Scientist: The target is a cyanophage protein containing the Pam3 baseplate plug gp18 domain. Its site combines hydrophobic strand residues with nearby loops and both ends of the chain.

The target sequence is: MKTISLENRKSQSVIASLDGQNCTIRLNQMQSGLYMDLTVDGNPIIQGVPCLYANRIVRYSYLGFKGELFFLDNEGHSDPSYEGLTDRFPLYYITEAELVQ

The starting minibinder, 93 residues long, is: SRVKMLKLKFEDPDGNTIRVKVRLLPDGNLEVIITVLGESFVKRDGRYYIRDSNGREREISDSFFDNEDLPRVVRRVKRMFSQFADIFRSLLQ

The predicted pose of the binder on its target:
Amino acid sequence: MKTISLENRKSQSVIASLDGQNCTIRLNQMQSGLYMDLTVDGNPIIQGVPCLYANRIVRYSYLGFKGELFFLDNEGHSDPSYEGLTDRFPLYYITEAELVQ
Amino acid sequence: SRVKMLKLKFEDPDGNTIRVKVRLLPDGNLEVIITVLGESFVKRDGRYYIRDSNGREREISDSFFDNEDLPRVVRRVKRMFSQFADIFRSLLQ
Repeated sequence: MKTISLENRKSQSVIASLDGQNCTIRLNQMQSGLYMDLTVDGNPIIQGVPCLYANRIVRYSYLGFKGELFFLDNEGHSDPSYEGLTDRFPLYYITEAELVQ
Repeated sequence: SRVKMLKLKFEDPDGNTIRVKVRLLPDGNLEVIITVLGESFVKRDGRYYIRDSNGREREISDSFFDNEDLPRVVRRVKRMFSQFADIFRSLLQ
């Protein structure tokens, strides 16, 4: 399992190589919550998906992403917000192999 | 897909290796095992245990993890049980 390093910002883009996939993760803090866009090898996979505590962000392998992304809360059971993205709300990547076990 | 077990390894910010195993029991309950600093901590059926290298378990209270003399990573184990149980249940859906 891999931790994706983030910053405490309302808007950011992070480039990560995830199991051989060139990913761009965009995070936007809205009034209603934190939302993700995911681009894999130049192809948009998800756009405007809510980031929820301990919940699959991509869910469906047919979208063209191998593996899964999710947030946890090191201090409780809250949905992630931009103020805690460096430490309180880790973003994790699990591989397709870890997911299918 | 067959998600009956989740087995993970990662590093915390302090460089501790954390190993997590979540298993779906036949009765539908979860067993969560968290290994940190060479110790295995188990949550099963709302109860907590320490498991030795021979697989023998000693029951501990949930207040075990509230001891301020424990390493920070060990004090976090109580929360990690619920976190990894929650993500495992999400993976089953």

How do they meet?

Colleague: The binder's first strand lies against target M1, while its second helix crosses target F70, L72 and I94 and the adjoining loops. All structures and outcomes here come from computation, not from experiment.

Scientist: What does Q83→R do in the binder's second helix?

Colleague: Q83 rests on target L72 and hydrogen-bonds to the D73 backbone. With arginine, computed binding goes down. R83 bonds to the backbone of target D73 and N74, but binder R79 loses its hold on N74 and E75, suggesting that the arginines compete for this loop.

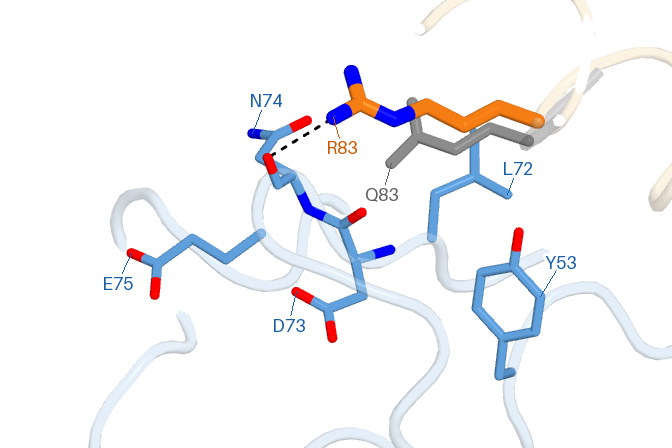
Q83→R near target Y53, L72, D73, N74 and E75, with the old side chain gray, the new one orange and target residues blue. These views use one predicted model apiece and draw its polar contacts as dashes; the discussion ignores those that don't recur across predictions.

Scientist: And M5→Q/I87→L?

Colleague: M5, in the first strand, grazes target Q101, and I87, in the helix, sits against target A54, N55 and F70. Computed binding is about level, so the start remains the running best. Q5 settles against Q101, while L87 keeps only F70. A gain and a loss may cancel.

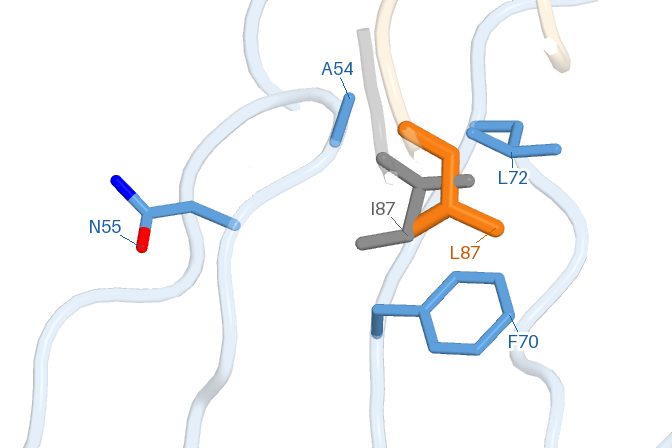
I87→L beside target A54, N55, F70 and L72.

Scientist: What about L8→K in the first strand?

Colleague: L8 lies against target M1 and E98. The modelled interface deteriorates sharply, and no reliable placement of the binder emerges. Burying a charge beside the methionine is probably costly, even with a glutamate nearby.

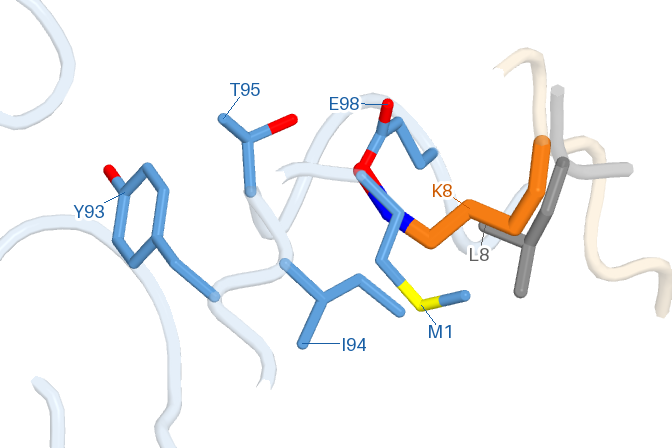
L8→K with target M1, I94 and E98.

Scientist: How does L91→Q fare?

Colleague: L91, near the helix's end, nestles among target R56, I94 and L99. Computed binding goes down steeply. The binder's position becomes too uncertain to read new contacts, but a polar amide likely suits this greasy spot poorly.

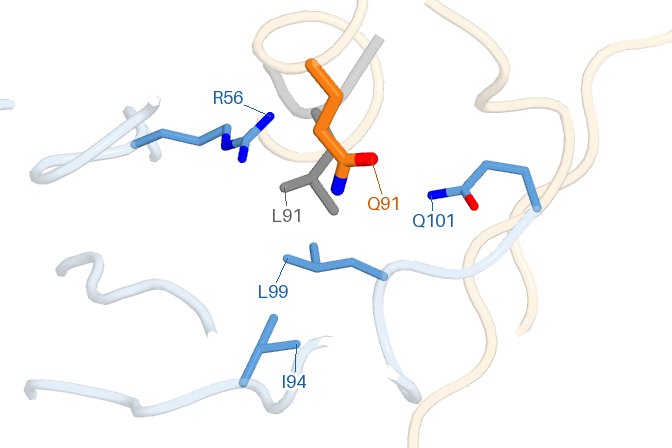
L91→Q among target R56, I94, L99 and Q101.

Scientist: What happens with K4→L/Q83→F?

Colleague: K4, in a binder loop, only brushes target Q101, while Q83 holds target L72 and the D73 backbone. The modelled interface deteriorates greatly. L4 stays peripheral, and F83 covers target L72, D73 and N74 without the hydrogen bond. Binder F84 also loses target L72, and binder I87 loses A54. The ring may crowd the loop, though neither substitution is isolated.

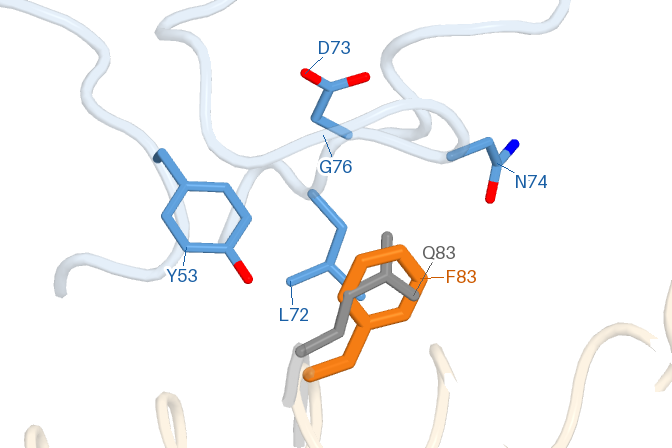
Q83→F near target Y53, L72, D73 and N74.

Scientist: And F10→V, back on the strand?

Colleague: F10 touches target M1 and Y92. Computed binding goes down in this variant. Valine keeps M1 but is apparently too short for Y92, and a new contact between binder I87 and target L72 does not compensate.

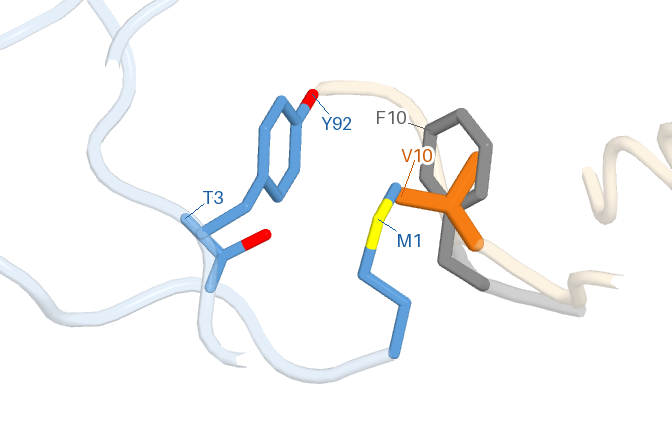
F10→V with target M1, T3 and Y92.

Scientist: What does F10→M give?

Colleague: It replaces the same ring against target M1 and Y92, and the modelled interface deteriorates. Methionine also keeps only M1, although binder R79 gains a bond to the target E75 backbone and I87 reaches target L72. Both substitutions suggest that ring-to-ring contact with Y92 matters.

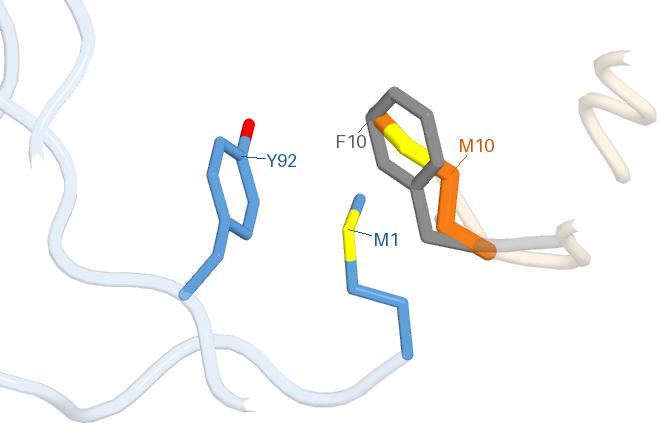
F10→M beside target M1 and Y92.

Scientist: What about S82→V/L91→A in the helix?

Colleague: S82 hydrogen-bonds to target H77, and L91 contacts target R56, I94 and L99. Computed binding goes down a long way. V82 touches H77 without bonding, and A91 scarcely reaches R56 and L99, though binder V3 now meets L99. The missing leucine bulk is a plausible cause, but the lost bond may contribute.

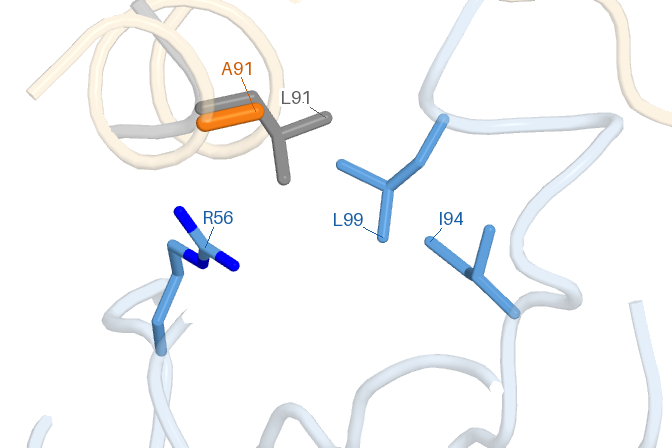
L91→A with target R56, I94 and L99.

Scientist: And I87→F?

Colleague: I87 sits on target A54, N55 and F70. The modelled interface improves, making this variant the running best. F87 spans target A54, F70 and I94, so the larger ring probably fills the hydrophobic patch more fully. Binder R79 adds a bond to the target E75 backbone, while S90 trades its bond to target R56 for contact with N55.

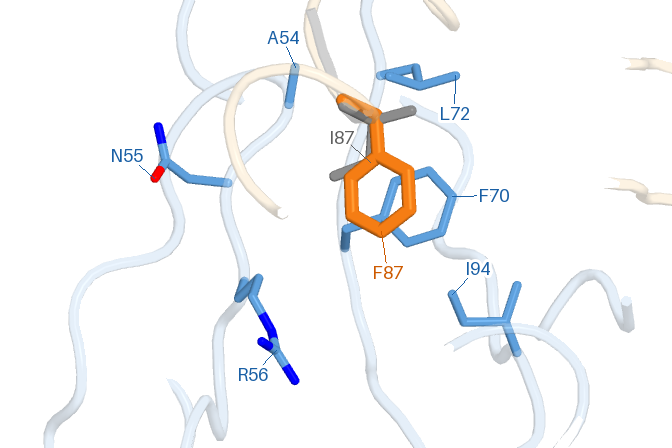
I87→F among target A54, N55, F70 and I94.

Scientist: From there, what does F87→L do?

Colleague: It removes the ring lying across target A54, F70 and I94, and computed binding goes down. Leucine reaches only F70, and binder S90 loses target N55. Being hydrophobic seems insufficient without the ring's breadth, so F87 stays.

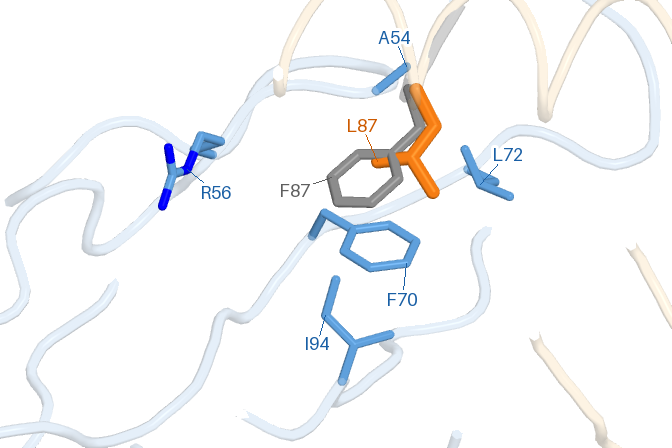
F87→L near target A54, F70 and I94.

Scientist: How about L91→R?

Colleague: In the running best, L91 leans on target R56 and L99. The modelled interface deteriorates severely. R91 touches L99 and bonds to its backbone but leaves R56, perhaps because the positive charges repel.

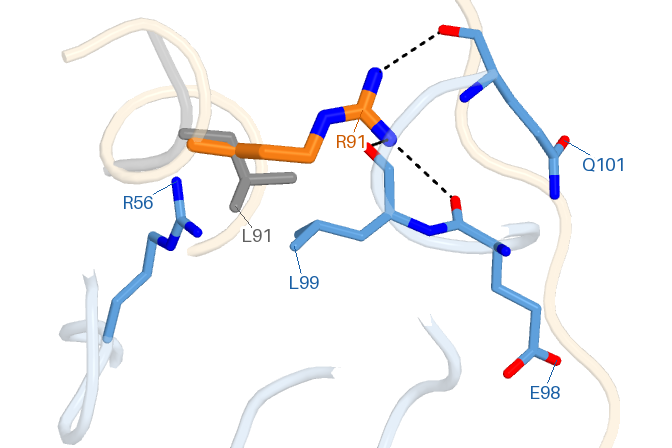
L91→R with target R56, E98, L99 and Q101.

Scientist: And R79→K, earlier in the helix?

Colleague: R79 lies along target N74 and E75, bonding to the backbone of each. Computed binding is essentially unchanged, and the substitution is not kept. Lysine holds only E75, so arginine's extra grip on N74 appears dispensable.

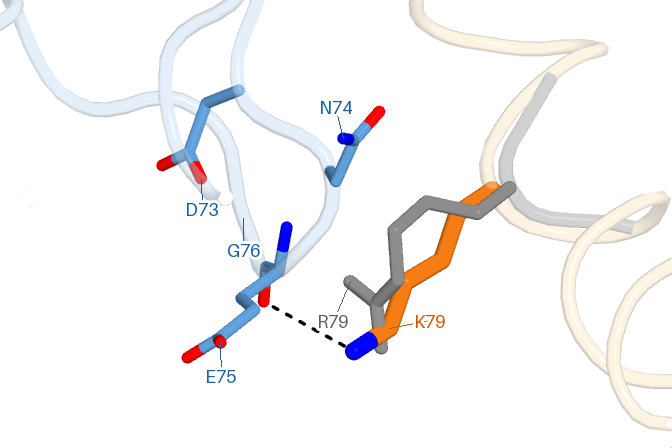
R79→K beside target D73, N74, E75 and G76.

Scientist: What comes of D86→I?

Colleague: D86, in the same helix, touches target Y53 and hydrogen-bonds to it. Here computed binding goes down. Isoleucine contacts Y53 and A54 but cannot make that bond, and binder S90 loses its bond to the target A54 backbone. These polar losses seem to outweigh new contacts made by binder Q83 and F87.

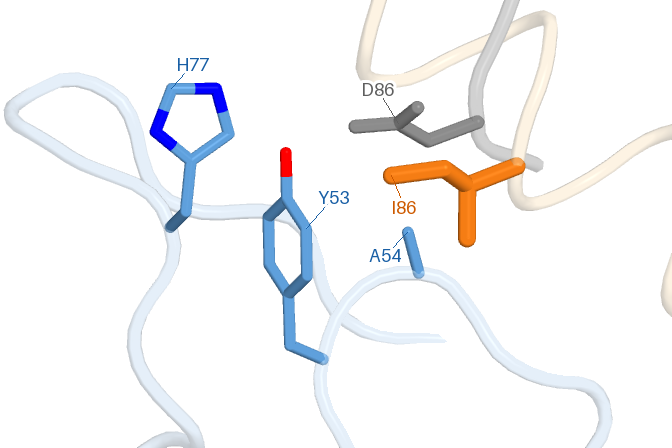
D86→I with target Y53, A54 and H77.

Scientist: What about L6→Y/R79→T?

Colleague: L6, on the strand, skims target E98, while R79 grips target N74 and E75. The modelled interface deteriorates. Binder Y6 gains target L99 and F88 gains I94, but T79 hardly reaches target D73 and N74, and S90 loses N55. Threonine may be too short for the loop, although the tyrosine could share the blame.

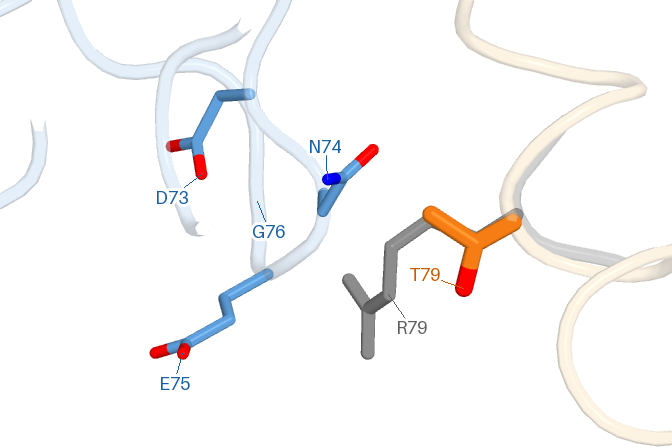
R79→T near target D73, N74, E75 and G76.

Scientist: And S90→A, late in the helix?

Colleague: S90 bonds to the target A54 backbone and touches N55. Computed binding holds roughly steady, and the running best keeps serine. Alanine only grazes target A54, N55 and R56, which suggests that the hydroxyl contributes little.

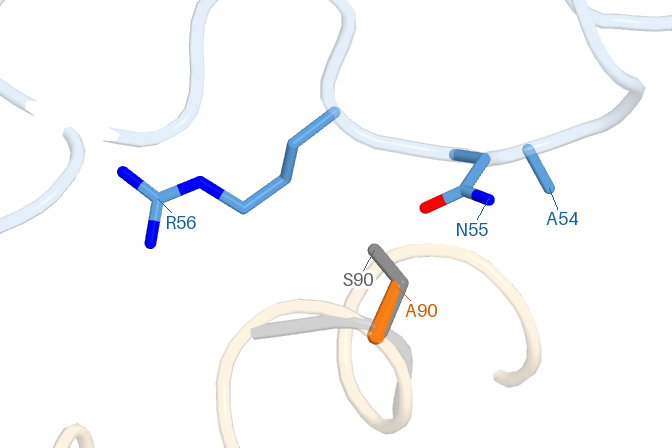
S90→A beside target A54, N55 and R56.

Scientist: How does Q83→V/L91→D turn out?

Colleague: Q83 touches target L72 and bonds to N74 and the D73 backbone, while L91 meets target R56 and L99. Computed binding goes down drastically, with no dependable arrangement of the complex. Putting a charge in leucine's place could explain it, in line with the other variants at 91, but valine's share is unknown.

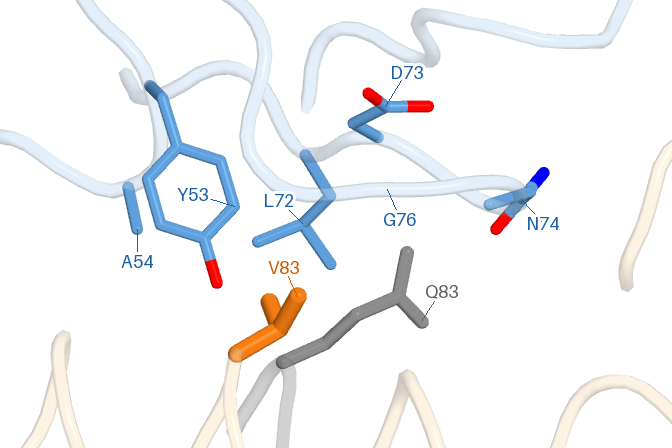
Q83→V with target Y53, L72, D73 and N74.

Scientist: What about L8→F/E11→S on the strand?

Colleague: L8 contacts target M1, I94 and E98, and E11 brushes target T3. The modelled interface is about as good as before, so neither substitution is carried forward. Both new residues keep the same partners, while binder L6 meets target L99 and K7 pairs with the E98 backbone. Position 8 seems to tolerate a larger hydrophobic group, though the added contacts bring no clear benefit.

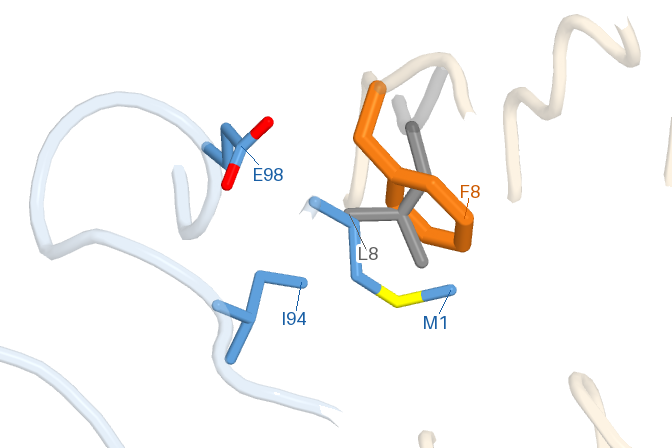
L8→F among target M1, I94 and E98.

Scientist: And R79→Q?

Colleague: R79 bonds to the backbone of target N74 and E75. Computed binding goes up, and this becomes the running best. Q79 still touches N74 but bonds to the backbone of target D73 and G76, and binder S82 bonds to target H77 again. An amide can both donate and accept hydrogen bonds, which may fit this loop better than a long cation or a short threonine.

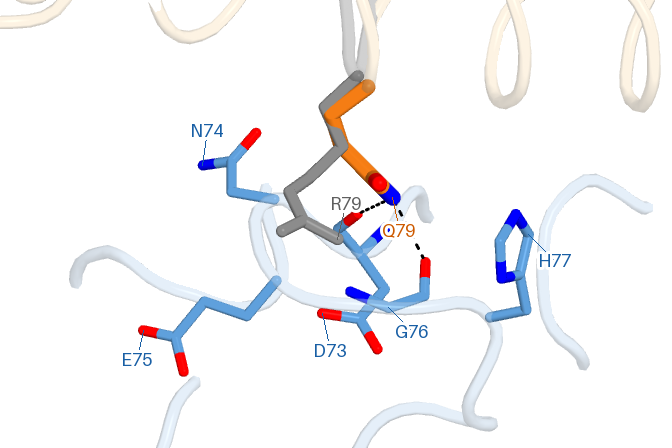
R79→Q with target D73, N74, E75, G76 and H77.

Scientist: What does P13→S/Q83→N do?

Colleague: P13, in a binder loop, has no lasting target contact. Q83 rests on target L72 and D73 and bonds to the latter's backbone. The modelled interface improves, and both substitutions are kept. S13 hydrogen-bonds to target D87, while N83 keeps L72 and the D73 bond and adds a bond to target Y53. Binder R72 and R76 form salt bridges with target D87, and the binder E11 backbone bonds to target T3, though Q79 loses its D73 bond. The shorter amide or the freer loop may let the binder settle closer, but their effects cannot be separated.

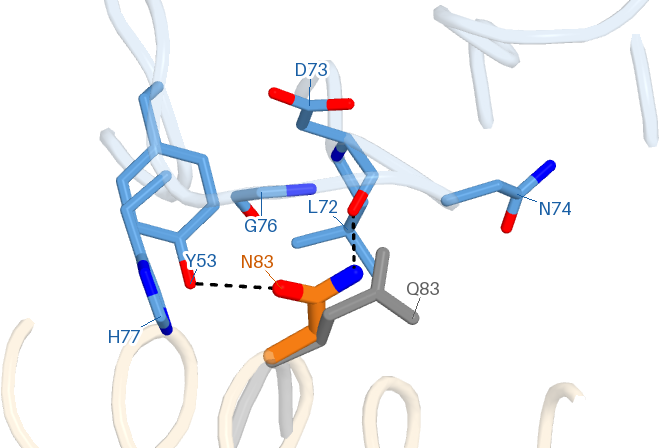
Q83→N near target Y53, L72, D73 and N74.

Scientist: Which design is best overall?

Colleague: The one carrying P13→S/R79→Q/Q83→N/I87→F. Its computed binding is far above the start's, and its interface is predicted with confidence.

Its sequence is: SRVKMLKLKFEDSDGNTIRVKVRLLPDGNLEVIITVLGESFVKRDGRYYIRDSNGREREISDSFFDNEDLPRVVRRVKQMFSNFADFFRSLLQ

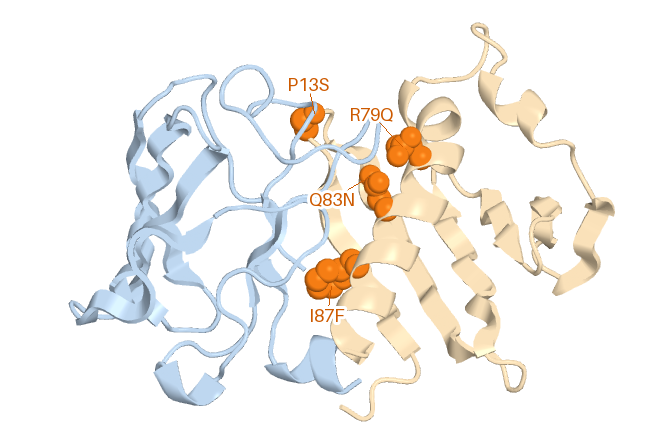
The whole final complex, with the target pale blue, the binder pale orange and side chains that differ from the start as orange spheres.

Scientist: So what does this target want from a binder?

Colleague: The predictions favor a hydrophobic center edged by hydrogen bonds. On the binder's strand, that means leucine or phenylalanine at 8 against target M1, and phenylalanine at 10 reaching target Y92. On the helix, it means phenylalanine at 87 across target F70 and I94, and leucine at 91 against target R56 and L99. Binder F84 also sits in this center, though no variant changes it.

Around the edge, they favor glutamine at 79 and aspartate at 86, bonding to the target G76 backbone and to Y53 respectively. Asparagine at 83 and serine at 13 are favored as a pair, with binder arginines at 72 and 76 facing target D87. Position 90 tolerates alanine.

They disfavor lysine at 8, losing the ring at 10 or 87, isoleucine at 86, and polar or charged residues at 91. Bulky side chains at 83, and very short ones at 79 or 91, also look worth avoiding, though much of that evidence comes from paired substitutions.